# Side-chain changes in a minibinder for a SecC motif-containing protein

The target is a SecC motif-containing protein from Gammaproteobacteria.

Target sequence: MFCPCGSNLHSNQCCERFINLAANKRVILPTTAEQLMRSRYCAYSLNNAEYIYQTYAKASQKQQSIADIEEWAQQCKWVKLTVYSQTNSTGNECTDDYDYVEFSAFYIQQDTLYEMREKSRFIQELNDDNQLAWRYLDGDIIKHQALTQIKRNDPCPCYQLNDNNGQQKSKKIKKYKHCCGR

Starting binder sequence: QPFPPFPYANLPEGIFFLRTQIRELEEQLRRSDDPEERARIREQLERARRFLERFERRLAELEAQ

A model of the two together, with the target as the first chain:
């Protein structure tokens, strides 16, 4: 299965590596801010509130609630992620400890397709195992708008927005009511 | 006017967006005369108000420490 983050990699070679936690196994960590951001998108789509919470910057975690994150994530059906990103890492041009990722997330809420475009800021911090880990600090919302209202018998937007090959397996385009609108 | 898809990094920002969303939904409700649309808007309002109350309470608790 291709990763929901739109990388064109299989999930087990992409975000699943970061999100899947066994009680007694060490976590493989994202090595870039973009990998972290993609993994957080996938965690929202999987409703993995613990991963979302743990990947906030520590200062931000004090203001977060896992229960609120879980309830918030349940309200959306995630359709597509587009990463425009330029990290600020060419040569010695890093003037601070932050990396930036710009992306659009496309999601459905109450039968309406939305786009949110954000430029997000990331920082590295030591985790409980004394490893440097990328963490989400905050973001600047560039655009957040309704795109269209989806009717039950419309073709599902997930087929139209995703141009990768992840949906070839015995799949015809499903109606919204049988796909994202279920 | 969309409901934010991610929790914000800090409570003041989240509260600002929730208050803005509530204000927009209240206006939409005032202009709507379609029963199904009105029911949908009321559900969104209840949800946004519930989050706003929780965020405001949590911010007040943090500021009291």
């Amino acid at each position: 299965m291709f990763c929901p983050c739109g990388s064109n990699l299989h999930s087990n070679q992409c975000c699943e590596r970061f999100i899947n936690l066994a009680a007694n196994k060490r976590v493989i960590l994202p090595t870039t801010a973009e990998q972290l951001m993609r993994s957080r998108y996938c965690a929202y789509s999987l409703n993995n509130a613990e991963y979302i919470y743990q990947t906030y910057a520590k200062a931000s975690q004090k203001q977060q609630s896992i229960a609120d994150i879980e309830e918030w994530a349940q309200q959306c059906k995630w359709v597509k992620l587009t990463v425009y990103s330029q990290t600020n890492s060419t040569g010695n041009e890093c003037t601070d400890d932050y990396d930036y990722v710009e992306f659009s997330a496309f999601y459905i809420q109450q039968d309406t397709l939305y786009e949110m475009r954000e430029k997000s800021r990331f920082i590295q911090e030591l985790n409980d195992d004394n490893q440097l880990a990328w963490r989400y600090l905050d973001g600047d919302i560039i655009k957040h708008q309704a795109l269209t209202q989806i009717k039950r018998n419309d073709p599902c937007p997930c087929y139209q927005l995703n141009d990768n090959n992840g949906q070839q397996k015995s799949k015809k385009i499903k109606k919204y009511k049988h796909c994202c609108g279920r | 006017q969309p409901f934010p898809p991610f929790p914000y990094a800090n409570l003041p920002e989240g509260i600002f967006f929730l208050r803005t969303q509530i204000r927009e939904l209240e206006e939409q409700l005032r202009r709507s005369d379609d029963p199904e649309e009105r029911a949908r808007i009321r559900e969104q309002l209840e949800r946004a108000r519930r989050f706003l109350e929780r965020f405001e309470r949590r911010l007040a608790e943090l500021e009291a420490q």

All structures and binding outcomes described here come from computation, not measurement.

1. We begin with P5E, which is predicted to be strongly deleterious. In the starting binder, Pro5 lies in the N-terminal loop, against the target's Trp78, Tyr107 and Met116. With glutamate there, no reliable binding mode emerges, plausibly because a charge suits this nonpolar patch poorly and the loop loses proline's rigidity. The starting design remains the running best.

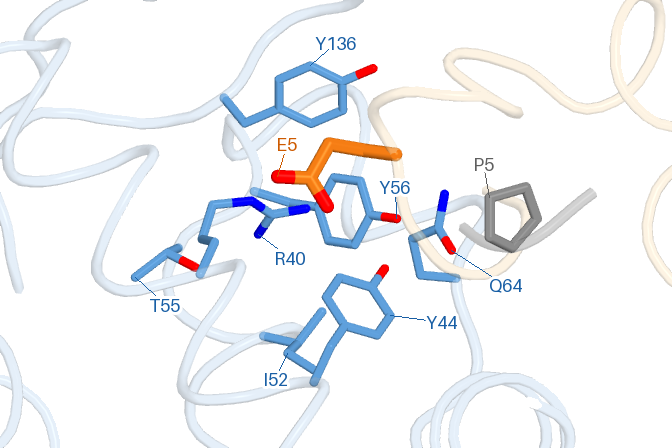
P5E overlaid on the earlier pose near target Tyr44, Tyr56 and Gln64, with the old side chain gray, the new one orange and target residues blue. Throughout, dashed lines are the polar contacts of just the one model drawn; the description keeps to bonds found in a majority of the models.

2. The next variant combines P4I, P5L and L62I, and the calculation heavily disfavors it. The binder gives up both loop prolines, along with the helix 2 leucine that touches target Gln63, and can no longer be placed with confidence. All three replacements are hydrophobic, so greasiness alone seems insufficient. We keep none.

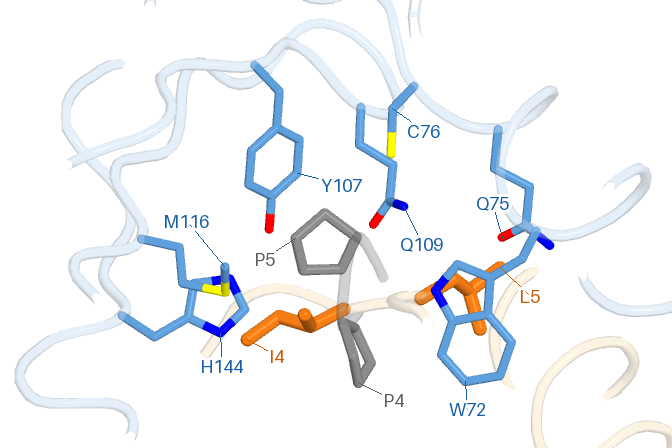
P5L and P4I overlaid on the earlier pose, near target Trp72, Tyr107 and Met116.

3. Together, P4L and F6W are expected to enhance affinity. Pro4 offered a backbone hydrogen bond to target Trp72; leucine instead reaches the target's Met116, Ile141 and His144. Trp6 keeps phenylalanine's contacts with target Trp78, Ala105 and Met116, trades Tyr44 for Tyr41, adds Phe103, and bonds to Trp72 through its backbone. Larger side chains probably fill this hydrophobic surface more completely, though we cannot divide the credit. This becomes the running best.

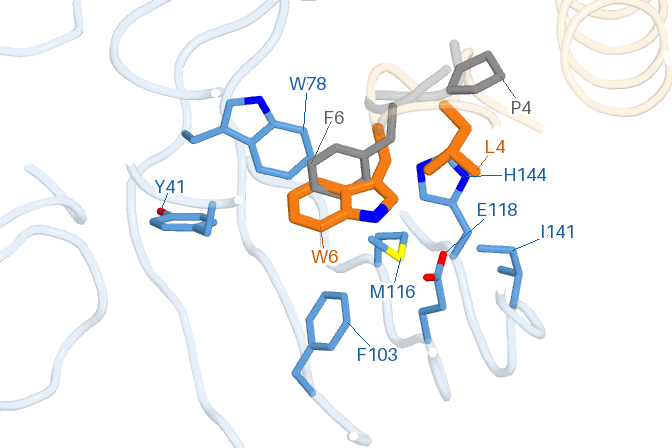
F6W and P4L among target Trp78, Phe103, Met116, Ile141 and His144.

4. Y8P, E36D and Q44M are jointly predicted to stabilize the complex. In the loop, Tyr8 was hydrogen-bonded to target Tyr56 and Gln64, whereas proline retains only its contact with Trp72. On helix 2, Met44 replaces a hydrogen bond to target Gln110 with packing, and position 36 makes no lasting contact either way. The backbones of binder Phe3 and Leu4 gain bonds to target Gln109 and Trp72, respectively, so a better-organized loop is one possible explanation. All three changes are carried forward.

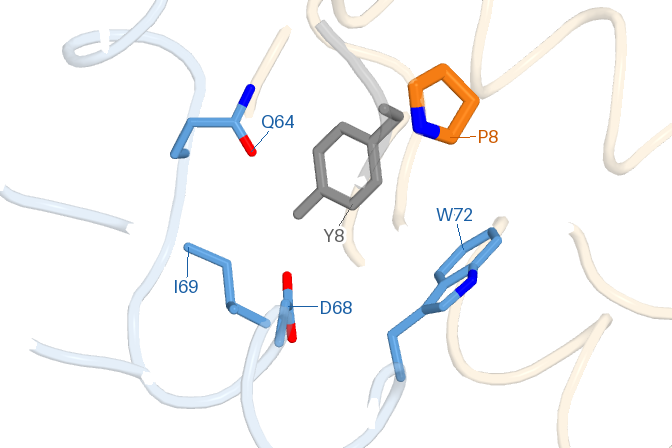
Y8P beside target Gln64, Asp68, Ile69 and Trp72.

5. With F55D and L62E, predicted affinity falls sharply. On helix 2, Phe55 rested against target Asp68 and Trp72, and Leu62 against Gln63. The variant has no dependable pose. Losing an aromatic partner for Trp72 while placing an acid near Asp68 could explain this, although L62E may contribute. The running best stands.

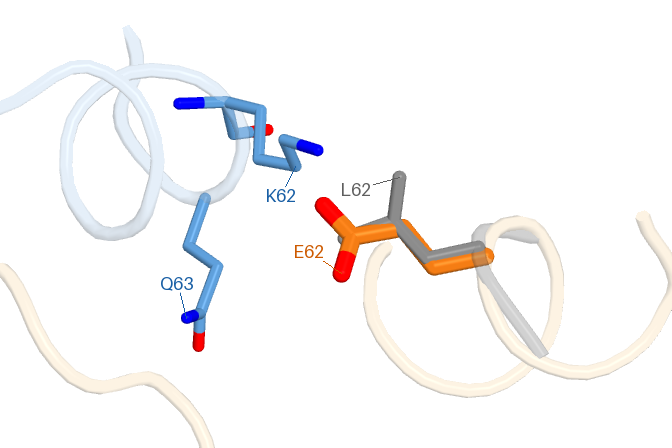
L62E overlaid on the earlier pose, next to target Lys62 and Gln63.

6. Pairing P5A with L11W is expected to reduce affinity greatly, and we discard the pair. Alanine offers less surface than Pro5 to target Trp78, Tyr107 and Met116. Tryptophan adds bulk in helix 1, where Leu11 touches target Gln63 and bonds to it through the backbone. The model finds no convincing arrangement, and either change could be responsible.

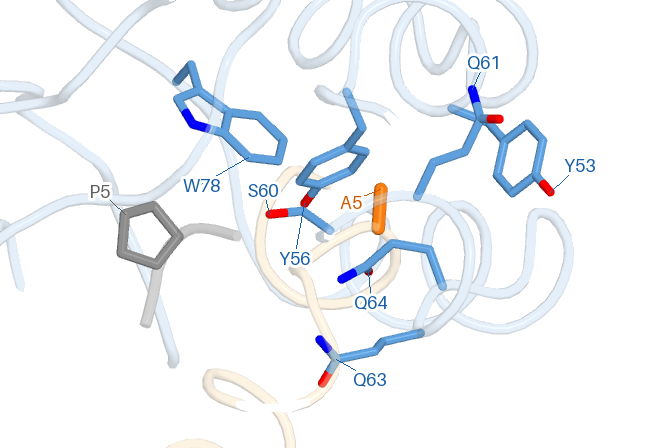
P5A overlaid on the earlier pose, with target Tyr56, Gln63, Gln64 and Trp78.

7. L18F with F55L is predicted to destabilize the complex severely. Binder Leu18, in helix 1, only grazes target Trp72, while Phe55 sits against it. Moving the aromatic ring from one helix to the other leaves the docking uncertain, perhaps by disturbing how the helices fit together around Trp72. Neither change is kept.

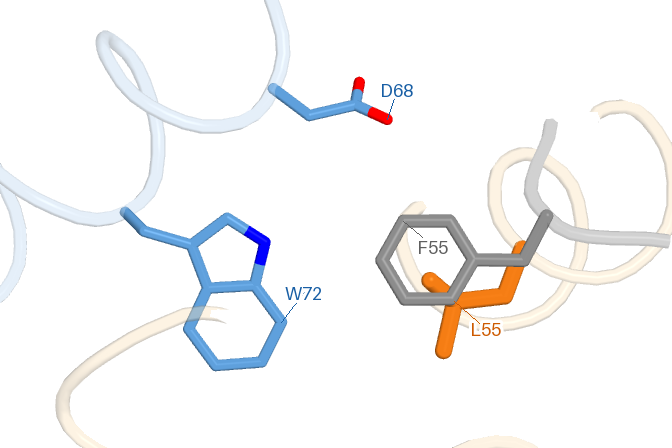
F55L near target Asp68 and Trp72.

8. Next come L4I and L11M, which the calculation strongly disfavors. Binder Met11 reproduces leucine's contacts with target Gln63. Ile4 keeps the backbone bond to target Trp72 and the contact with Ile141, but exchanges His144 for Met116, and binder Phe17 loses touch with Trp72. Branching near the backbone may shift the loop, yet other contacts are gained, so the size of the penalty is not well explained. The running best is unchanged.

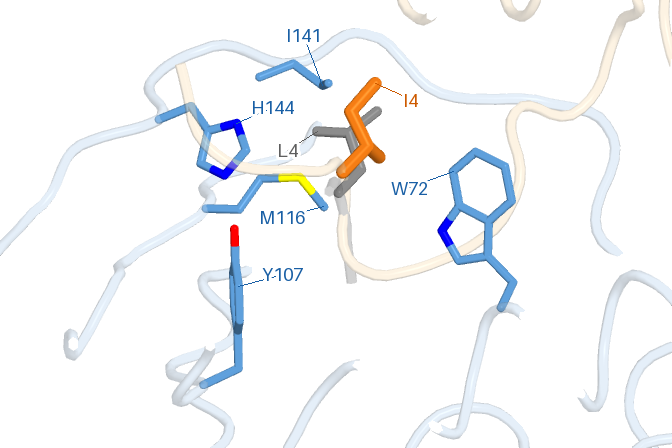
L4I with target Trp72, Met116, Ile141 and His144.

9. On its own, F3L is expected to reduce affinity. The binder's Phe3 lies across target Trp72 and Gln75, with backbone bonds to Tyr107 and Gln109. Leucine holds on to Trp72 and Gln109 but loses the other two, and binder Phe17 also leaves Trp72. A broad, flat ring apparently covers this site better, so phenylalanine stays.

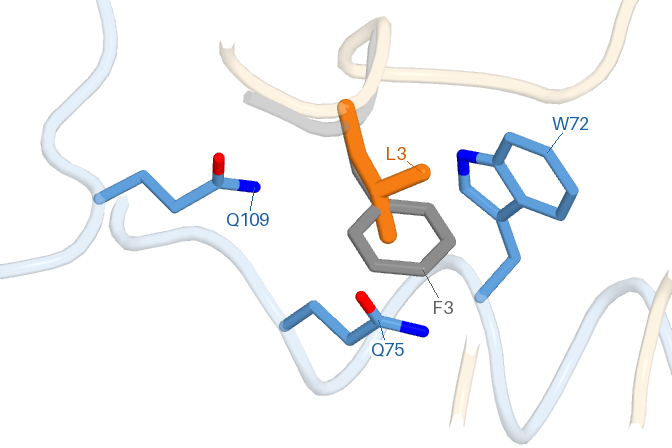
F3L beside target Trp72, Gln75 and Gln109.

10. Combining P7E, F17L and M44D is predicted to be highly deleterious. In the loop, Glu7 still meets target Trp72 but touches Ile69 instead of Tyr44. In helix 1, Leu17 lacks phenylalanine's contact with Trp72. Binder Asp44 hydrogen-bonds to target Gln110, which seemingly cannot offset thinner packing and a charge in nonpolar surroundings. We set the variant aside.

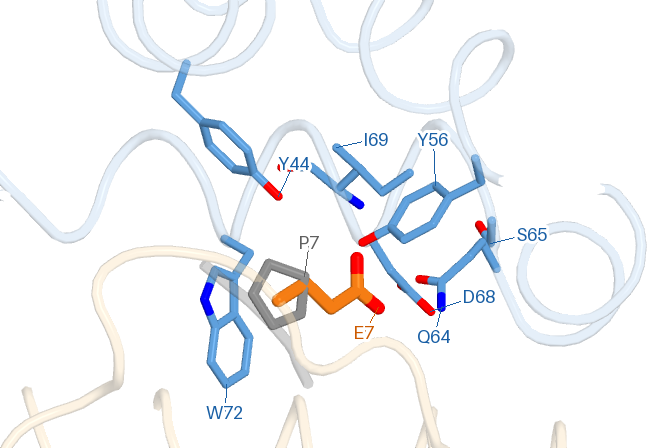
P7E among target Tyr44, Asp68, Ile69 and Trp72.

11. For F3V, R40F and L62N, the calculation gives a large loss of affinity. Binder Val3 preserves the backbone bonds and touches target Gln109, but reaches neither Trp72 nor Gln75. On helix 2, Phe40 leans on target Gln110, which arginine only brushed, and Asn62 swaps contact with Gln63 for a bond to the backbone of target Lys62. Given F3L, the missing ring is a reasonable suspect. Nothing is carried forward.

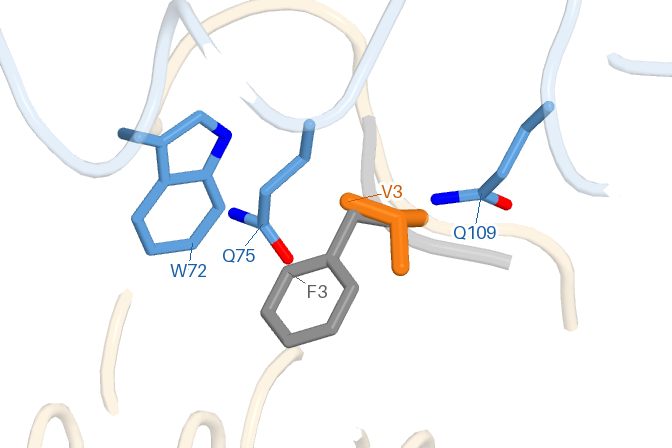
F3V with target Trp72, Gln75 and Gln109.

12. P2A, F51R and R58Y together are expected to reduce affinity drastically, and no trustworthy pose remains. Binder Pro2 touched target Tyr114. On helix 2, Phe51 covered target Asp68, Glu71 and Trp72, while Arg58 formed a salt bridge with Asp68 and bonded to the Gln63 backbone. Removing both an aromatic contact and a charge pair may unseat that helix. The running best holds.

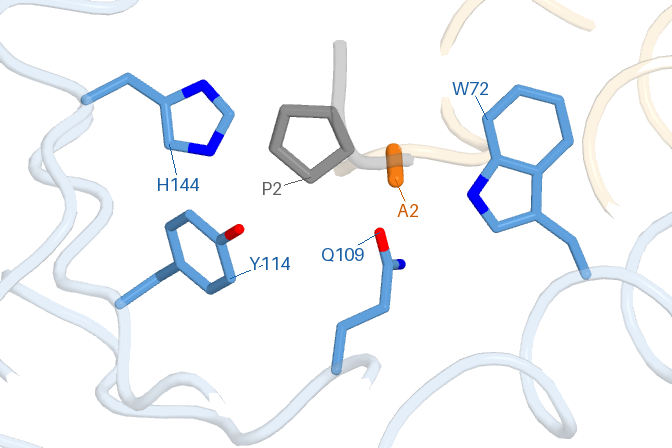
P2A overlaid on the earlier pose, near target Gln109, Tyr114 and His144.

13. P2G alone is predicted to be neutral. Glycine replaces proline's packing against target Tyr114 with a backbone hydrogen bond, while binder Trp6 and Pro8 slip away from target Ala105 and Trp72, respectively. This tolerance suggests that the previous variant suffered mainly from its helix changes. We retain Pro2.

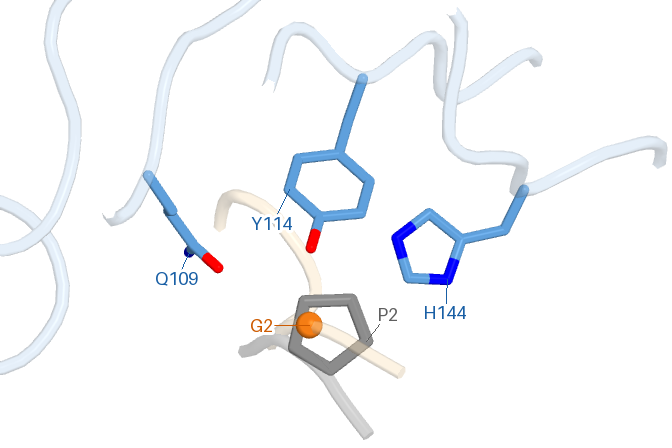
P2G near target Gln109, Tyr114 and His144.

14. The calculation neither favors nor disfavors E43N. The binder's Glu43, on helix 2, has no persistent partner on the target, and asparagine merely skims Gln110. Charge seems to matter little at this edge of the interface, and the change is not adopted.

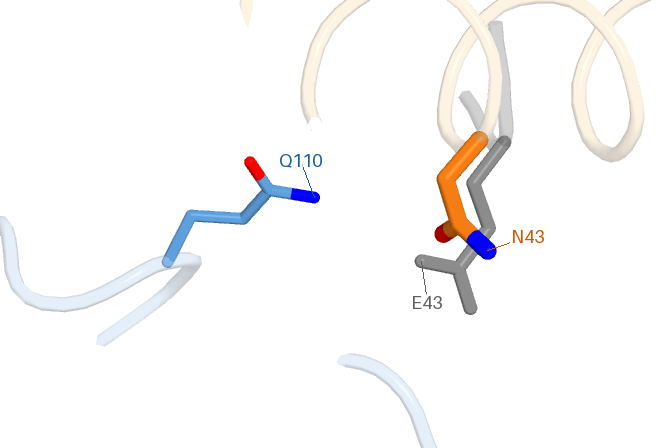
E43N beside target Gln110.

15. R47A is expected to leave affinity about the same. Arginine and alanine at this helix 2 position both make only glancing contact with target Gln75, so the long charged side chain appears to contribute little. The running best keeps Arg47.

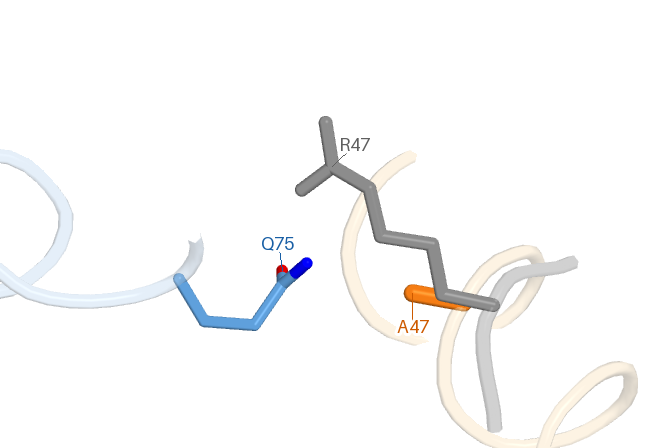
R47A beside target Gln75.

16. L4V is predicted to destabilize the complex. Valine maintains the backbone bond to target Trp72 but falls short of Ile141 and His144, and binder Phe17 again loses Trp72. Since isoleucine also missed His144, leucine's reach and its branching farther from the backbone probably both count. Leu4 stays.

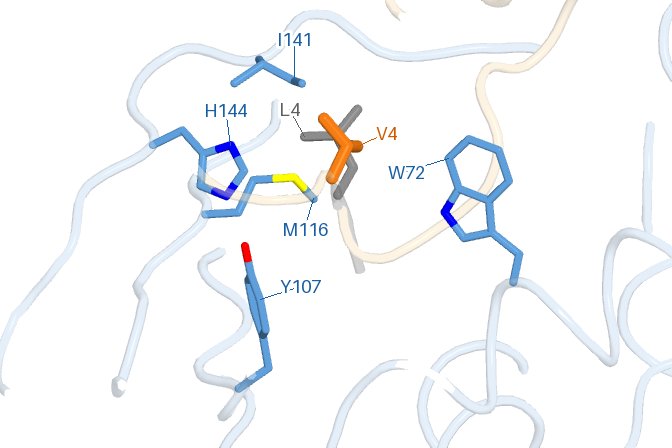
L4V with target Trp72, Met116, Ile141 and His144.

17. The combination of P5A, L11M and F55A is strongly disfavored by the calculation. It trims binder Pro5, which lies against target Trp78, Tyr107 and Met116, removes the Phe55 ring beside target Trp72, and alters the residue facing Gln63. The binder's position becomes unresolved, consistent with every earlier replacement of Pro5 or Phe55, although the effects cannot be separated. We drop all three.

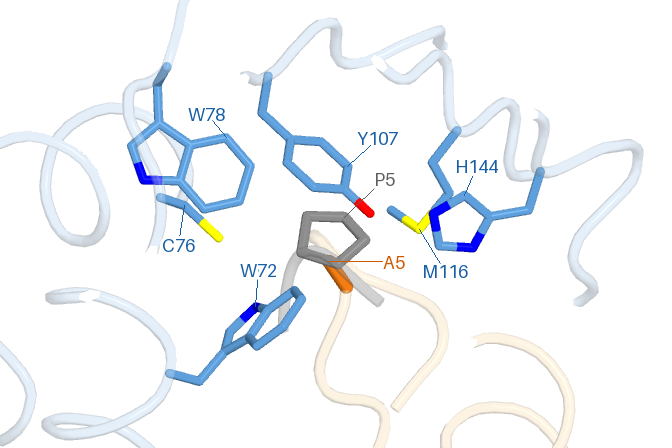
P5A among target Trp78, Tyr107 and Met116.

18. Q21L is predicted to be beneficial. Neither glutamine nor leucine at this helix 1 position makes sustained contact with the target, so the contacts offer no explanation. Leucine might steady the binder's own fold, but that is conjecture. The variant becomes the running best.

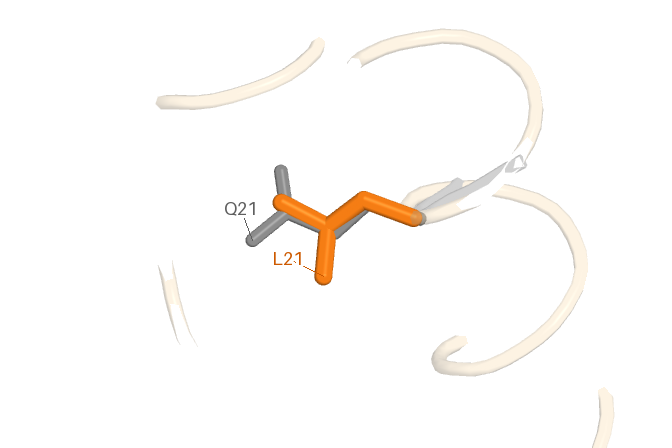
Q21L, with no target residue close enough to be drawn.

The best design overall carries P4L, F6W, Y8P, Q21L, E36D and Q44M. Its interface is modelled with confidence, and its predicted binding is far better than that of the starting design.

Final binder sequence: QPFLPWPPANLPEGIFFLRTLIRELEEQLRRSDDPDERARIREMLERARRFLERFERRLAELEAQ

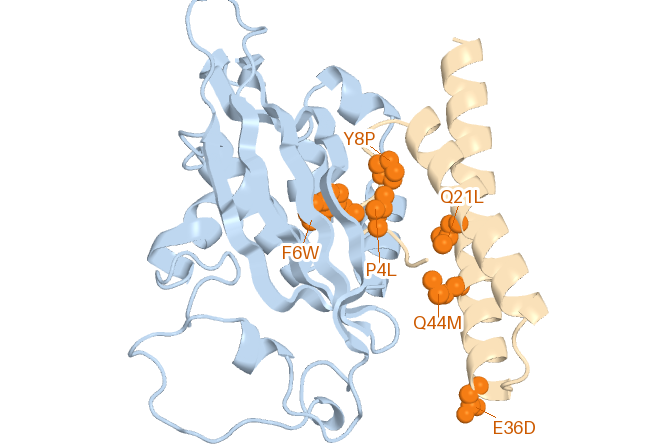
The final complex, with the target pale blue, the binder pale orange and the side chains that differ from the start as orange spheres.

So what does this target want? The predictions favor a shape-matched, hydrophobic loop on the binder: an aromatic ring at position 3 for target Trp72 and Gln75, leucine at 4 for Ile141 and His144, and proline at 5 for Trp78, Tyr107 and Met116. The best design follows these with Trp6, which reaches target Phe103, and prolines at 7 and 8, though none of those was tested alone.

Target Trp72 is the hub, contacted by the loop and by the binder's Phe17, Leu18, Phe51 and Phe55. Alongside it, the modelled interface pairs binder Arg50 and Arg54 with target Glu71, and Arg54 also with Asp68. Binder Leu11, Arg58 and Leu62 gather around target Gln63. Away from the interface, the predictions favor leucine at binder position 21, while positions 2, 43 and 47 each tolerate the single change tried.

The calculations argue against charge at binder position 5, a smaller aliphatic side chain at 3, and branching close to the backbone at 4. They also counsel against removing the rings at 17, 51 and 55, although that evidence comes entirely from combined changes.